The target was a histidine triad (HIT) family protein from Agitococcus.

Target sequence: MPTIFEKIIAGQAPCHKIAETNLALAFLDIRPLSKGHTLVIPKRHSLDLLAIEQHDLFAVMDLAQQVAKRQMTVLAADGITVWQHNRKAGGQDVFHFHTHVIPRWNGKKLNRPAPLATQQELAALAQLLQF

Starting binder sequence: MEKKRKIVEALKKIVRTLAKIEFFIYMEAGDDPTVQKIIKALEKIRAKVYYAKEDVGDEIGIDTAADGIDGSYYGELDD

The predicted pose of the binder on its target:
């Protein structure tokens, strides 16, 4: 079965897009660990870091870098956390390669566990962050 | 110590299950104010269970940090 990320890429599920390139898509996480928490995915399905082809990996990481720079500028973040999980043992829960780009502020903890954000909050934030 | 490890695993299952239910409800009618109240109630329960899991894990030295921050929030069910 396709994952939620394949559905998002196909336009069969909504998302709040930040940016899109030929090979990669960036959109807001619906359970943000921090304001602006963004996912960056390859458009072609790849399971994890072990399976992804290099040109897709480079495209995802290039877009993730641009997202991080955008977060620093637009949201005045003090830092960026980037993480990526592989397989169940590595903490992966959606079996489509994705990189988390999480803006951070000094003295502010991540939302754990993260609640669902409203569509209105995500839409407004995407307008600020999109490029 | 083994009993408390089994308790941590059970609490992880509860947290994951609540997150999946919240996601299914969210996708069904997430903009409806009544549905949002239901999701908030479930999130409160999940948060209490999450912190209980963290307390037990800390007590016995289990690293539970990264739990539930990935795709379980998107309702992809294999079980």
């Amino acid at each position: 079965m396709p994952t939620i990320f394949e559905k998002i890429i196909a336009g069969q599920a909504p998302c709040h897009k930040i940016a899109e390139t030929n090979l990669a898509l960036a959109f807001l996480d619906i359970r943000p660990l921090s304001k602006g928490h963004t996912l960056v995915i390859p458009k072609r399905h790849s399971l994890d870091l072990l399976a992804i082809e290099q040109h897709d990996l480079f495209a995802v990481m290039d877009l993730a870098q641009q997202v991080a720079k955008r977060q620093m500028t637009v949201l005045a973040a003090d830092g960026i956390t980037v993480w990526q999980h592989n397989r169940k043992a590595g903490g992966q829960d959606v079996f489509h390669f994705h990189t988390h780009v999480i803006p951070r502020w000094n003295g502010k903890k991540l939302n754990r566990p993260a609640p669902l954000a409203t569509q209105q909050e995500l839409a407004a934030l995407a307008q600020l962050l999109q490029f | 110590m083994e009993k408390k490890r089994k308790i941590v695993e059970a609490l992880k299952k509860i947290v994951r299950t609540l997150a999946k239910i919240e996601f299914f409800i969210y996708m069904e009618a997430g903009d409806d104010p009544t549905v949002q109240k239901i999701i908030k109630a479930l999130e409160k329960i999940r948060a209490k269970v999450y912190y209980a899991k963290e307390d037990v894990g800390d007590e016995i030295g289990i690293d539970t940090a990264a739990d539930g921050i990935d795709g379980s929030y998107y309702g992809e069910l294999d079980d």

Every structure and binding effect described here was predicted by computation, and none was measured.

The first variant put leucine in place of Ala66 and tyrosine in place of Ser72, both in the binder's C-terminal loop. It ranked better than the start and became the reference. Ser72 had rested against the target's Asp93, whereas the tyrosine lay among target Phe5, Phe27, Ile30 and Leu39 and hydrogen-bonded to the Leu28 backbone. Burying the ring plausibly helped, since Leu66, like the alanine, only grazed target His85.

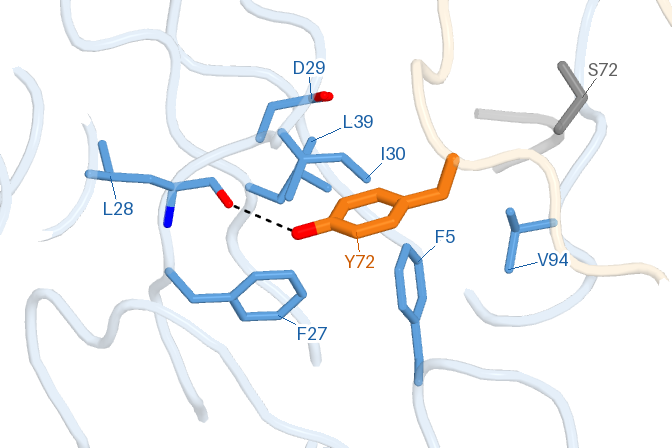
Tyrosine in place of Ser72 near target Phe5, Phe27, Ile30 and Leu39, with the old side chain gray, the new one orange and target residues blue. Here and below, any dashes link polar atoms that lie close in one sampled model; the text follows the consensus of the predictions, so the two can differ.

Phenylalanines in place of Tyr50 and Tyr51, leucine in place of Ile69 and glutamate in place of Tyr72 were together predicted to boost binding, giving a new reference. Both rings, on the second helix, packed against target Pro113. Leu69 kept target Leu33 and Trp83 as neighbours and reached Arg112, which also engaged the binder's Phe50, Glu54 and Thr64. These gains may have outweighed trading the tyrosine's hydrophobic contacts for a glutamate beside the target's like-charged Asp93.

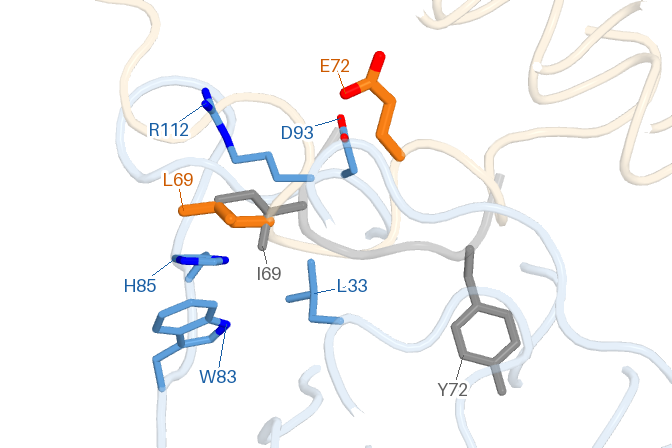
Glutamate in place of Tyr72 and leucine in place of Ile69, with target Leu33, Trp83, Asp93 and Arg112.

With serine in place of Ala65 and asparagine in place of Tyr73, the next variant scored level with the reference, which stayed. Ser65 gained a backbone hydrogen bond to target Arg112, while Asn73 lost most of the tyrosine's packing on target Arg31. The two effects may have cancelled.

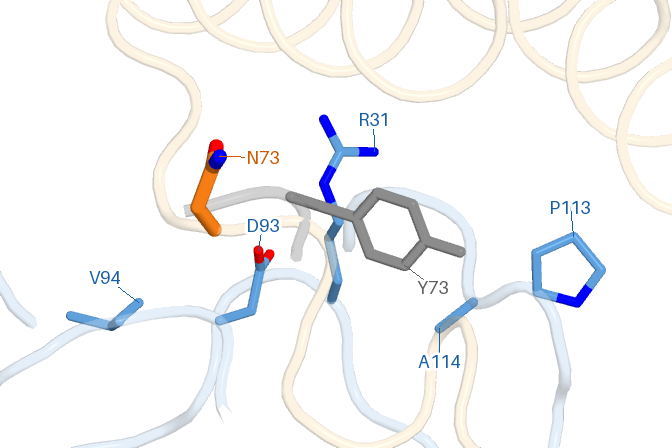
Asparagine in place of Tyr73, with target Arg31, Asp93 and Val94.

Arginine in place of Phe23 and leucine in place of Asp67 scored far below the reference and were dropped. No reliable pose emerged. Phe23, on the first helix, had covered target Ile4 and Ile30, a hydrophobic patch probably ill suited to a charge, and Asp67 had made a backbone hydrogen bond to target Arg112.

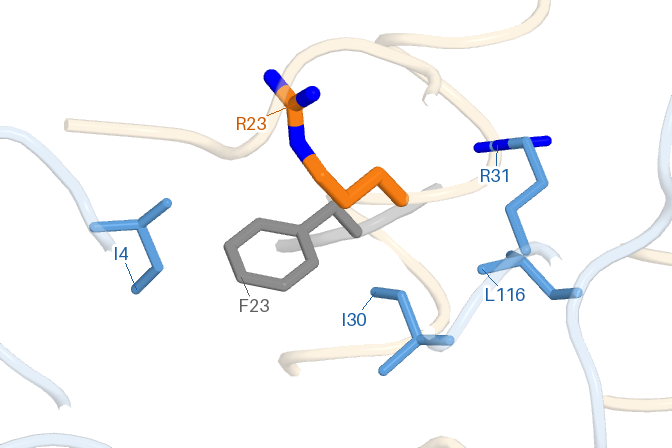
Arginine in place of Phe23, with target Ile4, Ile30 and Arg31.

Tyrosine in place of Phe23, with alanine in place of Gly57, was predicted to stabilize the complex, and this became the reference. The ring still met target Ile30 but no longer Ile4, and position 57 made no lasting contact before or after. The contacts did not explain the gain, though alanine may have steadied the second helix.

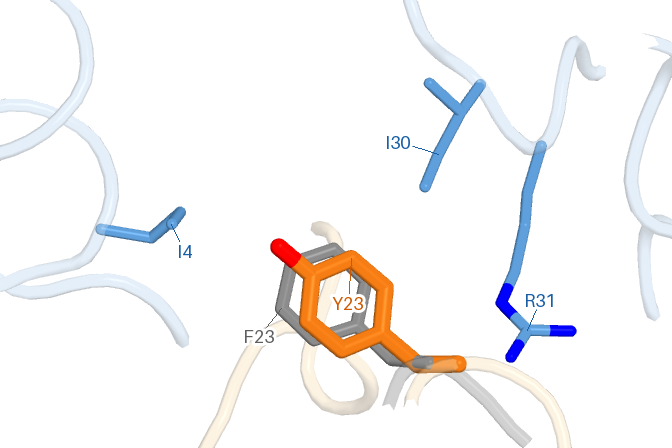
Tyrosine in place of Phe23, with target Ile4, Ile30 and Arg31.

Aspartates in place of Glu43 and Tyr73 ranked better, and both were carried forward. Asp43, on the second helix, preserved the glutamate's salt bridge to target Arg31, packing on Pro115 and hydrogen bond to the Leu116 backbone. Asp73 left target Arg31 for Thr3 and Val94 and hydrogen-bonded to the backbone of Ile4. Carboxylates suit the free amides at the start of a helix, where Ile4 sat, so this bond may have contributed.

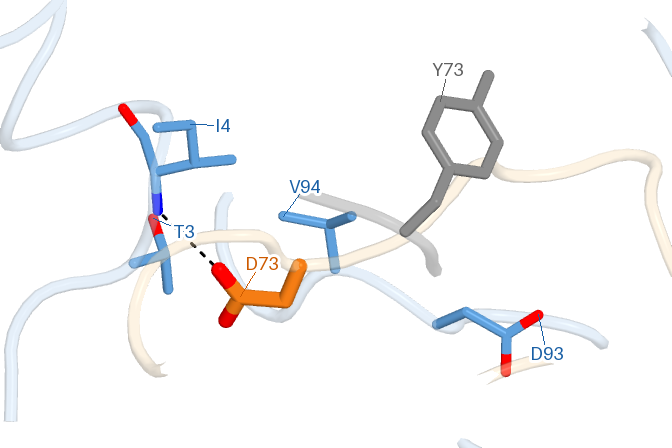
Aspartate in place of Tyr73, with target Thr3, Ile4 and Val94.

Leucine in place of Tyr26, isoleucine in place of Thr64 and aspartates in place of Glu54 and Glu76 ranked far worse and were discarded. The pose shifted. Leu26, on the first helix, still touched target Leu116 and Gln119 but lacked the tyrosine's hydrogen bond to the Gln119 backbone. Target Arg112 lost its salt bridge from position 54, presumably beyond aspartate's reach, and its hydrogen bond to the backbone at 64. Position 76 had hardly been involved.

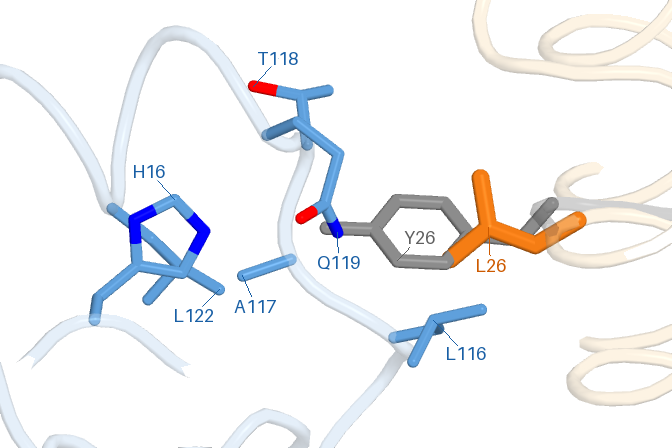
Leucine in place of Tyr26, with target Leu116, Thr118 and Gln119.

Phenylalanine in place of Gly30 and asparagine in place of Asp70 were predicted to diminish binding sharply, so the reference stood. Asp70, in the loop, had hydrogen-bonded to target His85, His98 and His100 and the backbone of Asp93 and Val94. Asparagine held none of these bonds, suggesting that the site needed a carboxylate. Phe30, like the glycine, just brushed target Gln119, but the neighbouring binder Asp31 lost its contacts too.

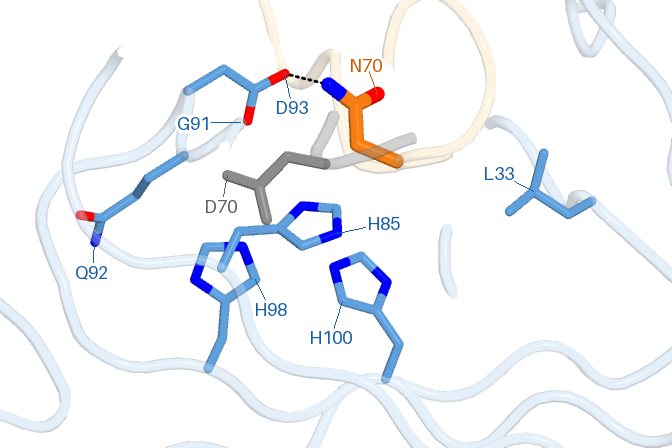
Asparagine in place of Asp70, with target His85, Asp93, His98 and His100.

A variant with asparagine in place of Asp43 and lysine in place of Arg46 scored far lower and was set aside. Asn43 kept its contacts with target Pro115 and Leu116 but could not form the salt bridge to Arg31. Lys46 lost the arginine's hydrogen bond to the target's Ala114 backbone while staying near Arg31, probably leaving that repulsion less well offset.

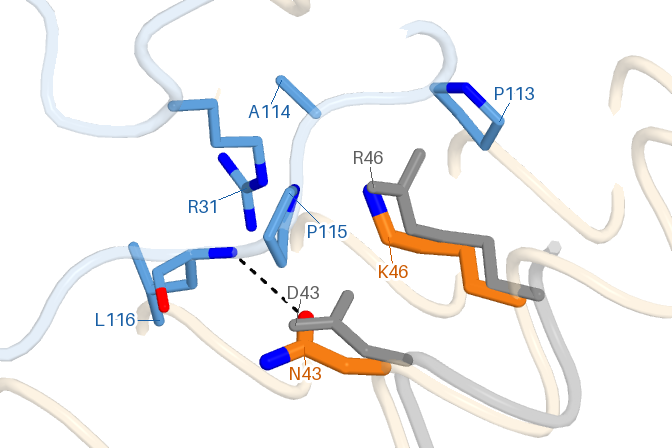
Asparagine in place of Asp43 and lysine in place of Arg46, with target Arg31, Ala114, Pro115 and Leu116.

Tyrosine in place of Ala19 and threonine in place of Asp31 were predicted to destabilize the complex greatly and were not kept. Tyr19, on the first helix, retained the backbone hydrogen bond to target Arg31 and added packing against it. Between the binder's helices, Thr31 lost the aspartate's hydrogen bonds to the backbone of target Gln119 and Gln120. That loss or crowding by the ring could have been responsible.

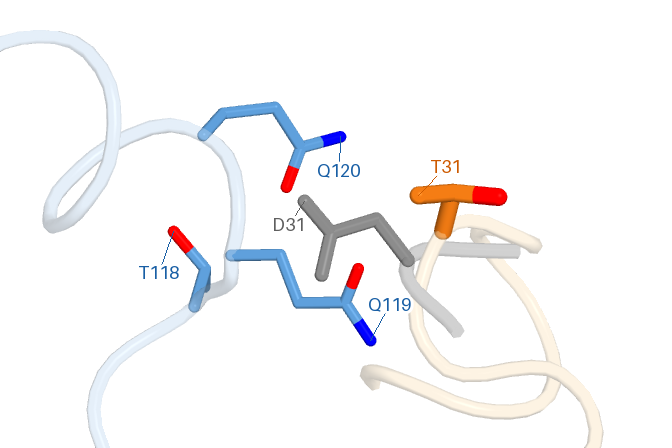
Threonine in place of Asp31, with target Thr118, Gln119 and Gln120.

Lysine in place of Tyr26 and leucine in place of Ala65 ranked far worse, leaving the reference unchanged. The variant could not be placed on the target with confidence. Ala65 had scarcely reached target Arg112, whereas Tyr26 had lain across target Leu116, Thr118 and Gln119, a surface that a flexible, charged chain would probably cover poorly.

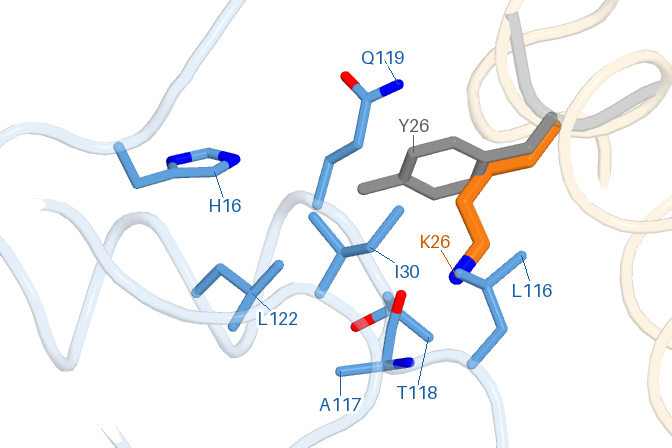
Lysine in place of Tyr26, overlaid on the earlier pose with target Leu116, Thr118 and Gln119.

Isoleucine in place of Leu66 and histidine in place of Tyr74 scored far below the reference and were also dropped. Leu66 had come to rest on target Gly90 and Gly91, but isoleucine met only Gly91. His74, further along the loop, kept target Ile30 and a hydrogen bond to Arg31 but lost Ile4. Both substitutes apparently covered less surface.

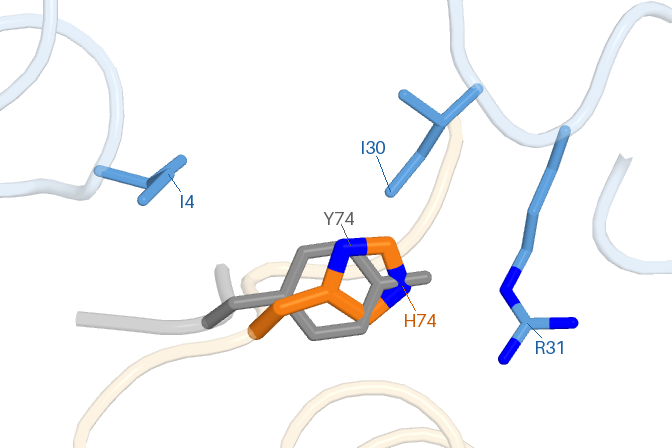
Histidine in place of Tyr74, with target Ile4, Ile30 and Arg31.

For leucine in place of Asp43 and aspartate in place of Phe51, the prediction was much diminished binding, and the reference stayed. Leu43 packed on target Pro115 but offered nothing polar to Arg31 or the Leu116 backbone. Asp51 gave up the ring's contact with target Pro113, and the binder's Glu54 lost its salt bridge to target Arg112.

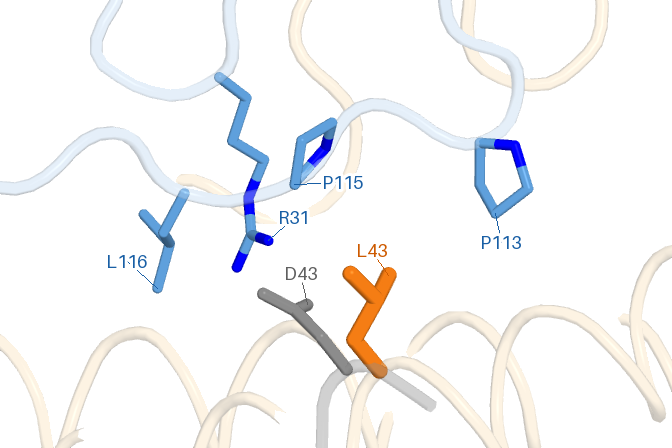
Leucine in place of Asp43, with target Arg31, Pro115 and Leu116.

Aspartate in place of Leu66 and phenylalanine in place of Asp70 ranked far worse and went no further. The binder moved, and Asp66 found no steady partner. Phe70 leaned on target His85 and Gly91, but its ring could not replace the aspartate's hydrogen bonds, again suggesting that the histidines favored a carboxylate.

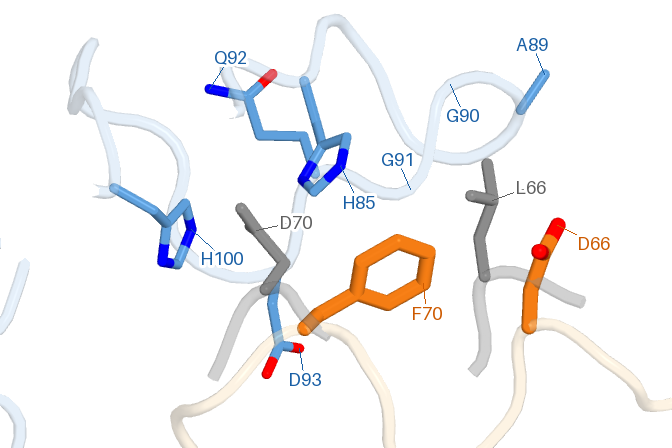
Phenylalanine in place of Asp70 and aspartate in place of Leu66, with target His85, Gly90, Gly91 and His100.

Isoleucines in place of Leu69 and Glu72 scored far lower, and neither was retained. Ile69 still met target Trp83 and Arg112 and picked up His85, but lost Leu33 and the backbone hydrogen bond to Trp83. Position 72 was marginal before and after. Branching near the backbone may have strained the loop, though the contacts only partly explained so large a drop.

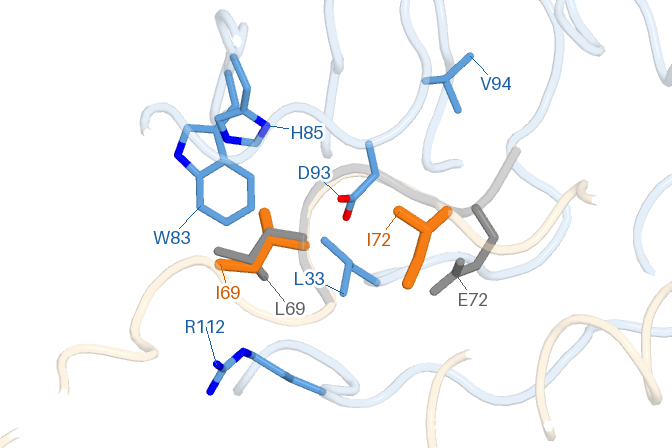
Isoleucines in place of Leu69 and Glu72, with target Leu33, Trp83, His85 and Arg112.

Leucine in place of Ile25, lysine in place of Glu28 and serine in place of Ala65 scored above the reference and replaced it. Ser65 again made its backbone hydrogen bond to target Arg112, this time without Asn73. Positions 25 and 28, on the first helix, had no steady target contact, but may have acted through the fold. The binder's Asp31 lost contacts with target Thr118 and Gln119, so those were apparently dispensable.

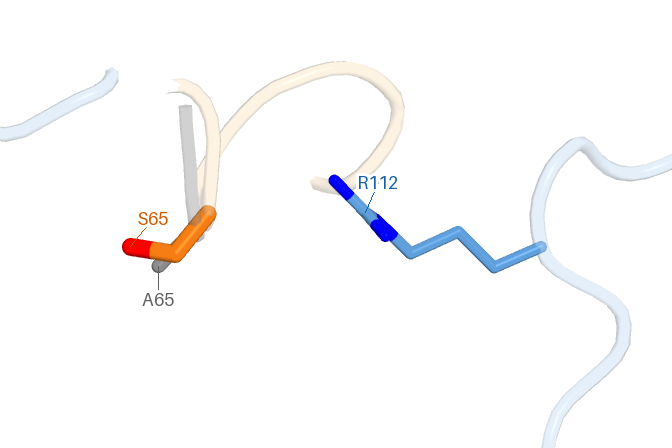
Serine in place of Ala65, with target Arg112.

Histidine in place of Asp43 and serine in place of Phe51 were predicted to destabilize the complex severely and were discarded. His43 stayed on target Pro115 and hydrogen-bonded to the Pro113 backbone, but lost the links to Arg31 and Leu116. Ser51 no longer covered target Pro113, probably being too small.

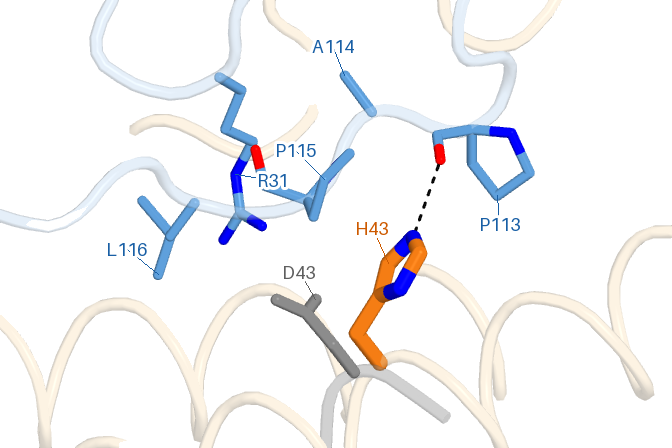
Histidine in place of Asp43, with target Arg31, Pro113, Pro115 and Leu116.

Tryptophan in place of Arg46 and glutamate in place of Asp73 ranked far worse, and the reference held. Trp46 packed on target Arg31, Pro113 and Ala114 but lost the hydrogen bond to the Ala114 backbone. Glu73 gave up the bond to target Ile4 and lay near the like-charged Asp29. The added packing apparently could not compensate.

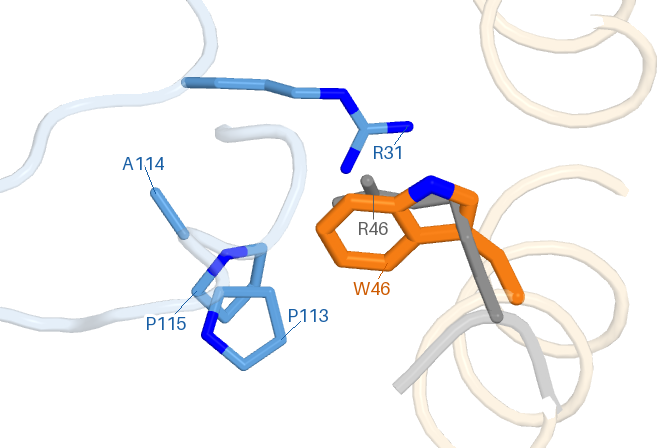
Tryptophan in place of Arg46, with target Arg31, Pro113, Ala114 and Pro115.

The best design was therefore the variant that introduced Leu25, Lys28 and Ser65. It ranked far better than the start, with a confidently predicted interface.

Final binder sequence: MEKKRKIVEALKKIVRTLAKIEYFLYMKAGDDPTVQKIIKALDKIRAKVFFAKEDVADEIGIDTSLDGLDGEDYGELDD

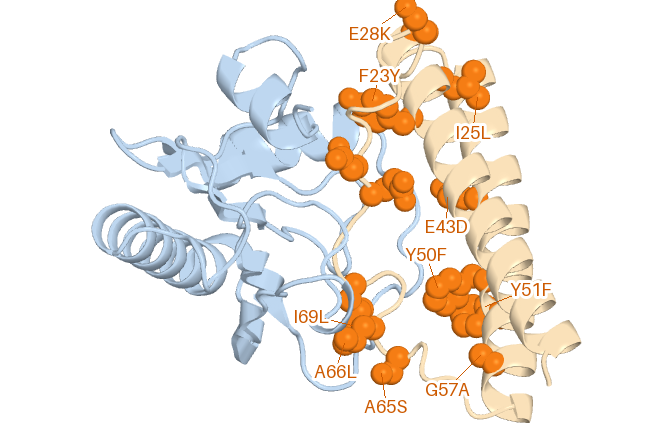
The final complex, with the target pale blue, the binder pale orange and side chains differing from the start as orange spheres.

Because mutations came in groups, the preference at each position remained an inference. The predictions favored well-placed carboxylates on the binder: Asp70 among target His85, His98 and His100, an acid at 43 for target Arg31, Glu54 for target Arg112, and Asp73 at the target's Ile4 backbone. They favored aromatic rings at 23 and 74 against target Ile30, at 26 against Leu116 and at 50 and 51 against Pro113. Leucines suited 66, over the target's Gly90 and Gly91, and 69, beside its Leu33 and Trp83, while Arg46 supplied a hydrogen bond to its Ala114 backbone. The predictions argued against neutralizing 43 or 70, putting charged or small residues at the aromatic positions, and assuming that close substitutes would serve, such as isoleucine at 66 or 69, lysine at 46, aspartate at 54 or glutamate at 73.